Sequence edits in a minibinder directed at a YybH family protein

The target was a YybH family protein from Actinomycetes.

Target sequence: MSVNTKQYSDEVQKLIEFEQAIQWQWSTGDPTGYMEVLAEDVTYFDPVAEYLVVGRDALIKHWERISGEVGITRQEYLNEVAHPNEAGDEVVLAYNFNTYQKDENGEEKLFLSWNISIVFRKINGEWKIVHGNWAQRHTLDLATTRQ

Starting binder sequence: SRREELRREAEESLEELRRRGVSPEDVEYARQTFKDFFANAPKASDDGLGRYVALLIDKFEYLFLLLR

Predicted complex (target, then binder):
């Protein structure tokens, strides 16, 4: 929702919007948006994988096994920042991320929260993910929905 | 079934929280969160369900046991 202030180039702003769209596809059970943009040598930390996942094929197999519709009704970006390099061919994207689902009364309730970083690199004119980390957030921000 | 195993795993984690001295109010919060999760995921795959149950168990251990 709130993007921190300033002005990214049009290309970086489009990348941010693209990542948000493929994140929504994942949240609703469809991992293919992310899978289509993985670099061949991608690396990834996933909270339910004990070690770094290495390589596009391994990460696709991992995500195919664990993805699915789990009832997320809304997602929320907080504190999103993009760090483009000077060459214009790499962006580090970092944000806090909340997911919501409905309670018994049909009202949205915080489900799981994340701290996320994703490294995009432009390869042959296309933005690819070369590294990512999806970490469960266990901070005081969980207390705002609980306490 | 796998869903029944996962519900049992969630119940075991709730009982462990209680045994370790977590307040009844906090245990009930965790119980309700598991209940809401299972109600919202009728079509989730077994591995997807397992992932989220593990994440919720880890969440409540962190919140209620590691911060004590």
């Amino acid at each position: 929702m709130s993007v921190n202030t300033k002005q990214y180039s049009d290309e970086v702003q489009k990348l941010i919007e693209f990542e948000q769209a493929i994140q929504w596809q994942w949240s609703t059970g469809d991992p293919t948006g992310y899978m289509e943009v993985l670099a061949e040598d991608v690396t990834y930390f996933d909270p339910v994988a004990e070690y770094l996942v290495v390589g596009r094929d391994a990460l696709i197999k991992h995500w195919e096994r664990i993805s699915g519709e789990v009832g997320i009704t809304r997602q929320e970006y907080l504190n999103e920042v993009a760090h483009p390099n000077e060459a214009g061919d790499e962006v580090v994207l970092a944000y806090n991320f909340n997911t919501y689902q409905k309670d018994e009364n049909g009202e949205e309730k915080l489900f799981l929260s994340w701290n996320i970083s994703i490294v995009f690199r432009k390869i042959n004119g296309e933005w690819k993910i070369v590294h990512g980390n999806w970490a469960q957030r266990h901070t005081l921000d969980l207390a705002t929905t609980r306490q | 079934s796998r869903r029944e195993e996962l519900r049992r795993e969630a119940e075991e984690s709730l009982e462990e929280l209680r045994r370790r001295g977590v307040s009844p109010e906090d245990v009930e919060y965790a119980r309700q969160t598991f209940k809401d999760f299972f109600a919202n995921a009728p079509k989730a795959s077994d591995d997807g369900l397992g992932r989220y149950v593990a994440l919720l168990i880890d969440k409540f251990e962190y919140l209620f046991l590691l911060l004590r």

All structures were computed, and every binding outcome was inferred from them rather than measured.

D36K rendered the binder neither more nor less potent in the prediction, so the starting design remained the parent sequence. In the binder's second helix, D36 had packed against target D103 and formed a salt bridge with target K109. Lysine kept only the packing, while binder K35 lost its salt bridge to target E104 and binder L55 its contact with target P47. These losses had no evident net cost.

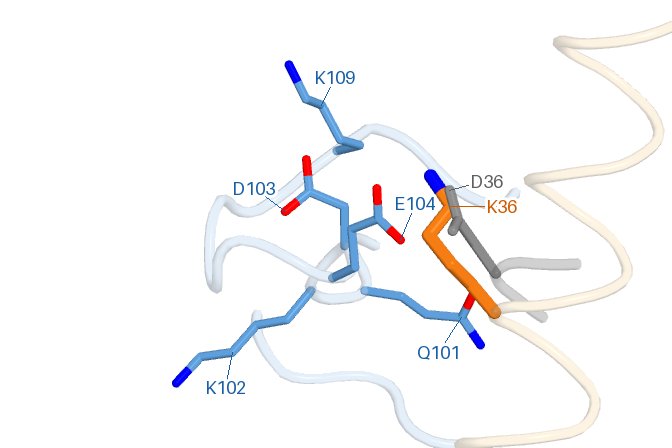
D36K near target D103, E104 and K109, with the old side chain in gray, the new one in orange and target residues in blue. The close-ups each come from a single predicted structure, whose polar contacts are dashed; some don't hold up in repeat predictions, and the text doesn't count them.

Next to the parent sequence, the D47Q design was predicted to bind about equally well. Glutamine at this third-helix position still lay against target R65 but gave up the aspartate's salt bridge to it, and binder Y29 no longer rested on target R146. The charge pairing with R65 appeared dispensable.

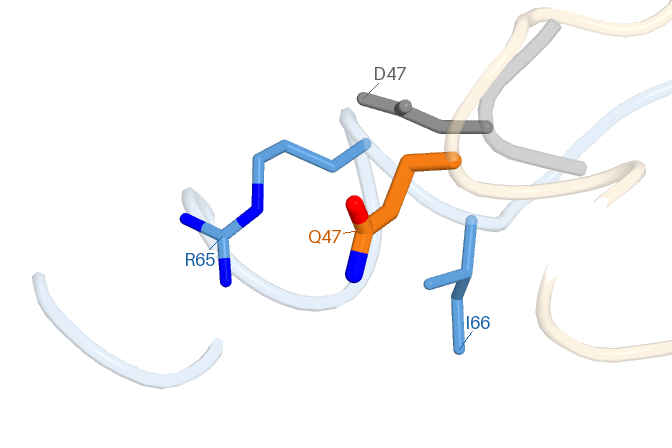
D47Q beside target R65 and I66.

The predicted consequence of D58S+K59I was weakened binding. In the third helix, D58 had hydrogen-bonded to target H138, while K59 had bonded to the backbone of target F111 and contacted target L142. The design could not be placed reliably on the target. Serine may have been too short, and an isoleucine side chain cannot hydrogen-bond, but the effects were not separated.

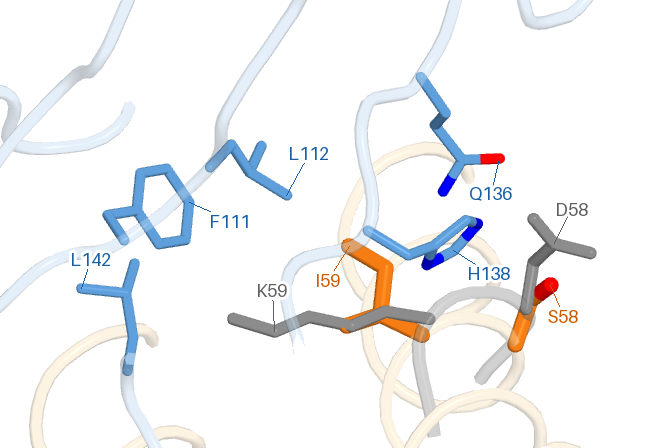
D58S+K59I with target F111, H138 and L142.

For A41L+G48W, the finding was that modelled binding deteriorated. Binder loop residue A41 had rested on target V70, and G48, in the third helix, had only grazed target R65 and I66. No dependable binding mode emerged. Either larger side chain could have crowded this part of the interface.

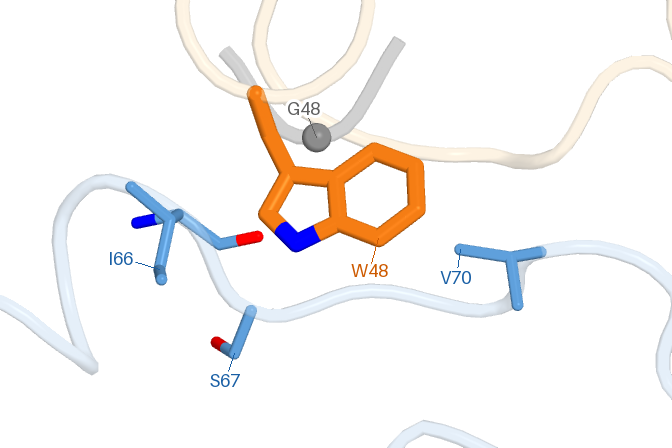
G48W near target I66, S67 and V70.

With G48P, the binder was expected to bind the target less avidly. Glycine had made little contact with target R65 and I66, and the new design's placement was uncertain. Proline lacks a backbone amide hydrogen and restricts the chain, so it may have distorted the third helix.

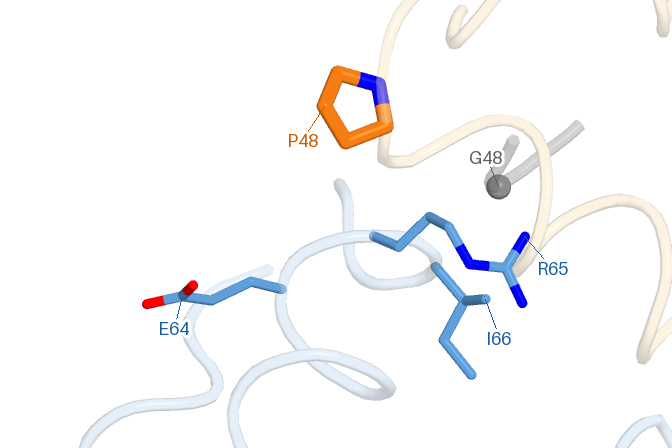
G48P overlaid on the parent sequence's pose, near target E64, R65 and I66.

Swapping in D36P produced a weaker predicted binder. No reliable complex was obtained to show what became of the aspartate's contacts with target D103 and K109. Since lysine had been tolerated here, disruption of the second helix was a likelier cause than loss of the negative charge.

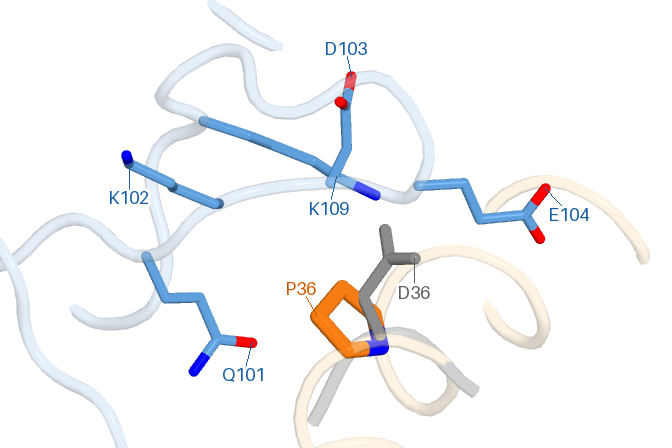
D36P overlaid on the parent sequence's pose, near target D103 and K109.

G48N+L55E made the binder less potent in the model. In the third helix, L55 had nestled among target P47, V48, L112, W114 and Q136, with its backbone hydrogen-bonded to Q136. The new contacts could not be assigned. Burying a carboxylate in this largely nonpolar pocket would probably be costly, although asparagine near target R65 and I66 may also have contributed.

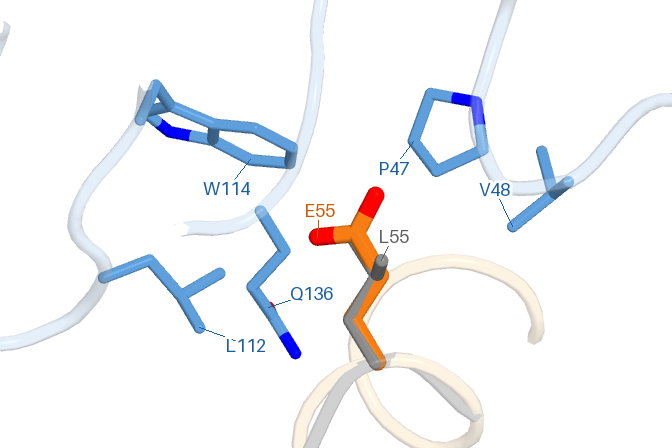
L55E overlaid on the parent sequence's pose, among target P47, V48, L112, W114 and Q136.

Compared with the parent sequence, the A41Y+L56K design was predicted to bind worse. Binder A41 had contacted target V70, and L56, in the third helix, had leaned on target F111. The model left the binder's position unresolved. Bulk in the loop and a charge beside an aromatic ring were both plausible liabilities.

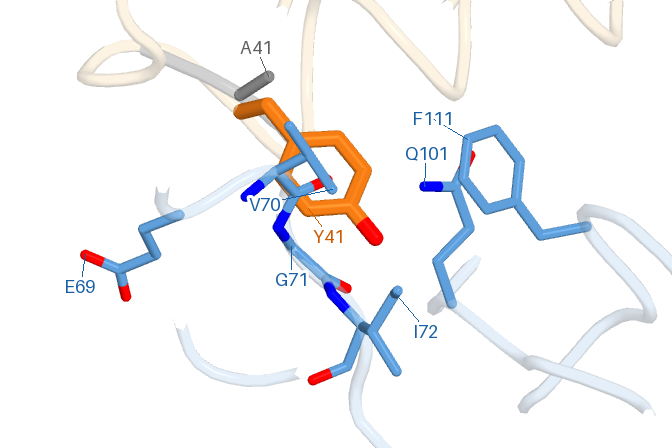
A41Y overlaid on the parent sequence's pose, near target V70, G71 and F111.

L56P+L63G resulted in weakened computed binding. These third-helix leucines had packed against target F111 and L142, respectively, and no credible arrangement was found without them. Both edits reduced nonpolar surface and introduced residues that favor helices poorly, so either packing or folding could have suffered.

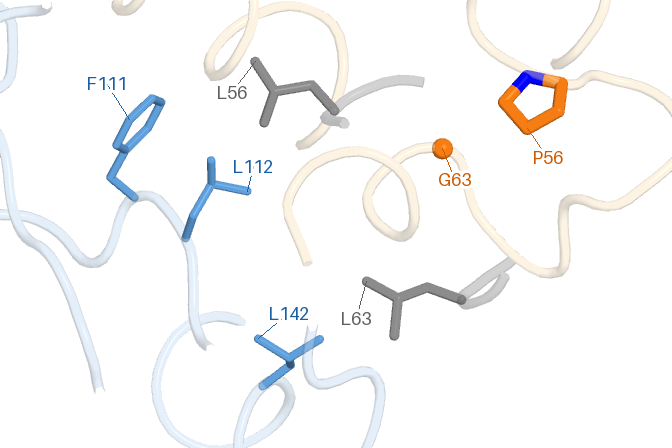
L56P+L63G overlaid on the parent sequence's pose, with target F111, L112 and L142.

For D36N, the finding was that predicted binding improved greatly, and this design became the parent sequence. Asparagine still packed against target D103, without the salt bridge to target K109. Elsewhere, binder L63 gained contact with target L140, and binder Y29 lost contact with target R146. A neutral side chain of nearly the same shape may have relieved repulsion from the acidic target residues D103 and E104. Lysine had also removed the negative charge without benefit, suggesting that size and shape mattered too.

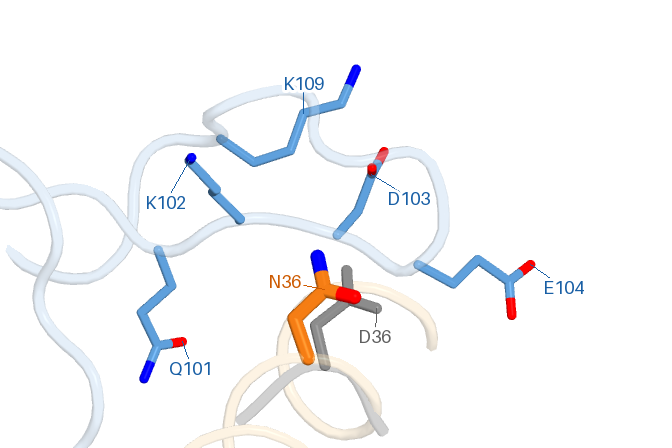
D36N near target D103, E104 and K109.

With L63H added to the new parent sequence, the binder was expected to bind far less avidly. Leucine had lain against target H138, T139 and L140, whereas histidine only brushed target R137, H138 and T139. Binder R51 also came close to the similarly charged target R65. The more polar ring apparently could not reproduce the leucine's packing on this target loop.

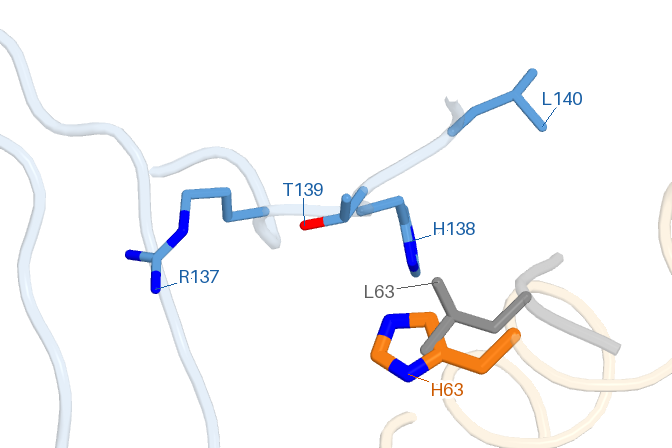
L63H beside target R137, H138, T139 and L140.

Introducing N36E gave a much weaker predicted binder. Asparagine had packed against target D103, but the glutamate design had no trustworthy placement. Restoring a negative charge, on a longer side chain, was consistent with renewed repulsion from the acidic target residues nearby.

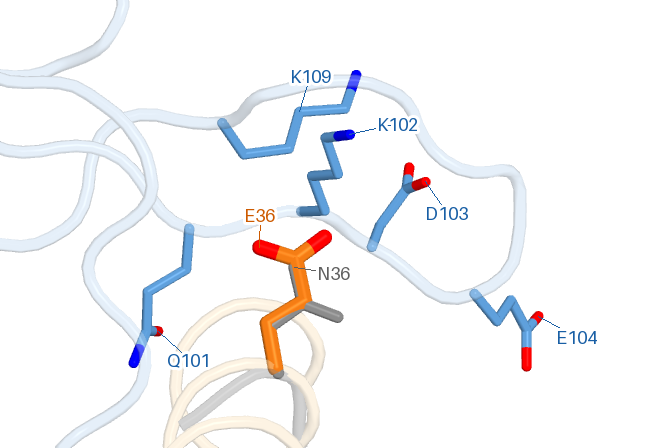
N36E overlaid on the parent sequence's pose, near target D103, E104 and K109.

N40W+L55A rendered the binder far less potent in the prediction. In the second helix, N40 had contacted target Q101 and hydrogen-bonded to the backbone of target K102, while binder L55 had occupied the pocket around target L112 and W114. The resulting complex was too uncertain to interpret. Tryptophan may not have fitted and alanine may have left a cavity, but neither edit was examined alone.

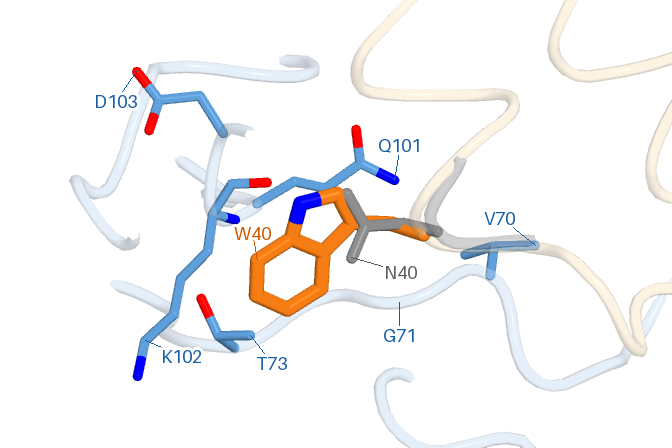
N40W overlaid on the parent sequence's pose, near target G71, Q101 and K102.

Relative to the parent sequence, the Y52W design was computed to bind far worse. The third-helix tyrosine had packed against target V70, F111 and L112. Of these, tryptophan kept only L112, adding a hydrogen bond to the backbone of target I66. Binder T33 gained contact with target F111, but binder R51 lost its salt bridge to target D46, and the hydrogen bonds from binder L55 and D58 to target Q136 and H138, respectively, disappeared. The larger ring probably shifted the helix on the target.

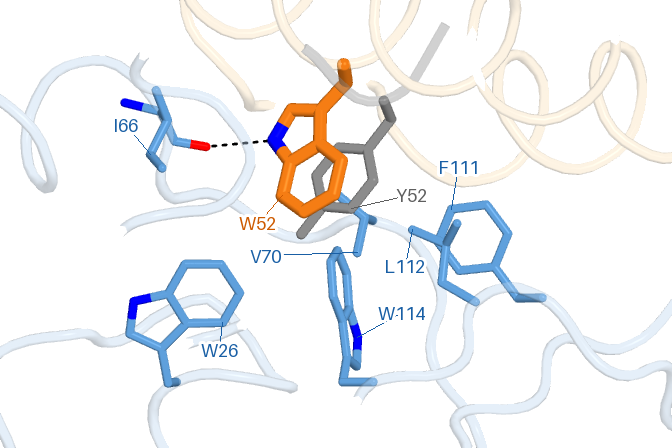
Y52W among target I66, V70, F111 and L112.

The modelled consequence of N36Y was greatly weakened binding. No well-defined complex showed whether tyrosine could retain the asparagine's contact with target D103. Neutrality alone seemed insufficient here, perhaps because an aromatic ring was too bulky.

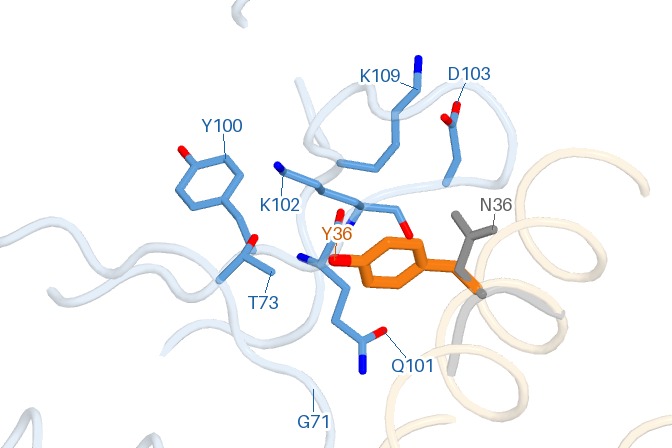
N36Y overlaid on the parent sequence's pose, near target Q101, D103 and K109.

For F37L+R51Y, the conclusion was that predicted binding improved, and both edits were carried forward. In the second helix, F37 had contacted target V70 and F111, whereas leucine retained only F111. In the third helix, tyrosine replaced the arginine's salt bridge to target D46 with a hydrogen bond and packing, and still lay against target V48 and I66. Binder D47 lost its salt bridge to target R65. An aromatic ring with a hydroxyl may have suited this partly nonpolar, partly acidic patch, but the gain could not be assigned to either edit.

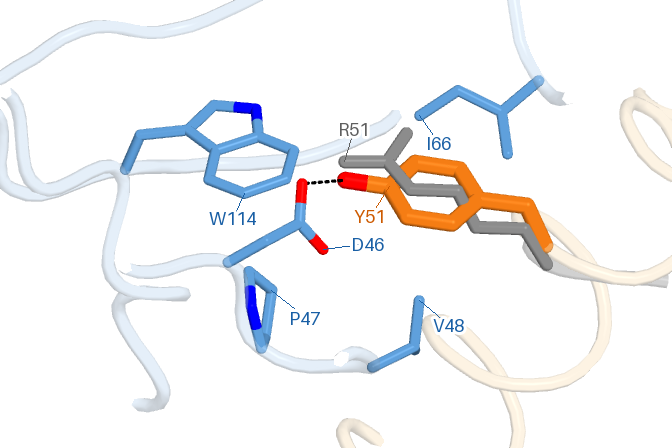
R51Y beside target D46, V48 and I66.

The best design overall carried D36N+F37L+R51Y. It was predicted to bind far better than the starting design, and its interface was modelled with confidence.

Final binder sequence: SRREELRREAEESLEELRRRGVSPEDVEYARQTFKNLFANAPKASDDGLGYYVALLIDKFEYLFLLLR

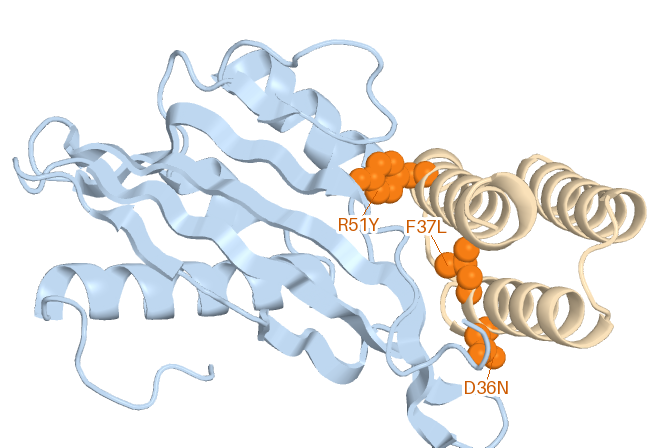
The final complex, with the target in pale blue, the binder in pale orange and the side chains changed by D36N+F37L+R51Y as orange spheres.

Overall, the predictions favored a largely nonpolar interface carried by the binder's third helix. Binder L55 sat among target P47, V48, L112, W114 and Q136, binder Y52 and L56 covered target F111 and L112, and binder L63 lay along target H138 to L140. Hydrogen bonds bordered this core, from binder D58 to target Q136 and H138, and from binder K59 and N40 to the target backbone at F111 and K102, respectively, although these positions were edited only in pairs. The clearest preference was for a compact, neutral amide at binder position 36, beside target D103. Leucine at binder position 37 and tyrosine at 51 were favored together, while position 47 did not appear to need a charge.

Among binder edits, the predictions disfavored proline in the helices, glutamate or tyrosine at 36, tryptophan at 52 and histidine at 63. Less directly, paired edits argued for keeping A41 and G48 small, avoiding bulk at N40, and retaining full-sized nonpolar side chains at L55 and L56.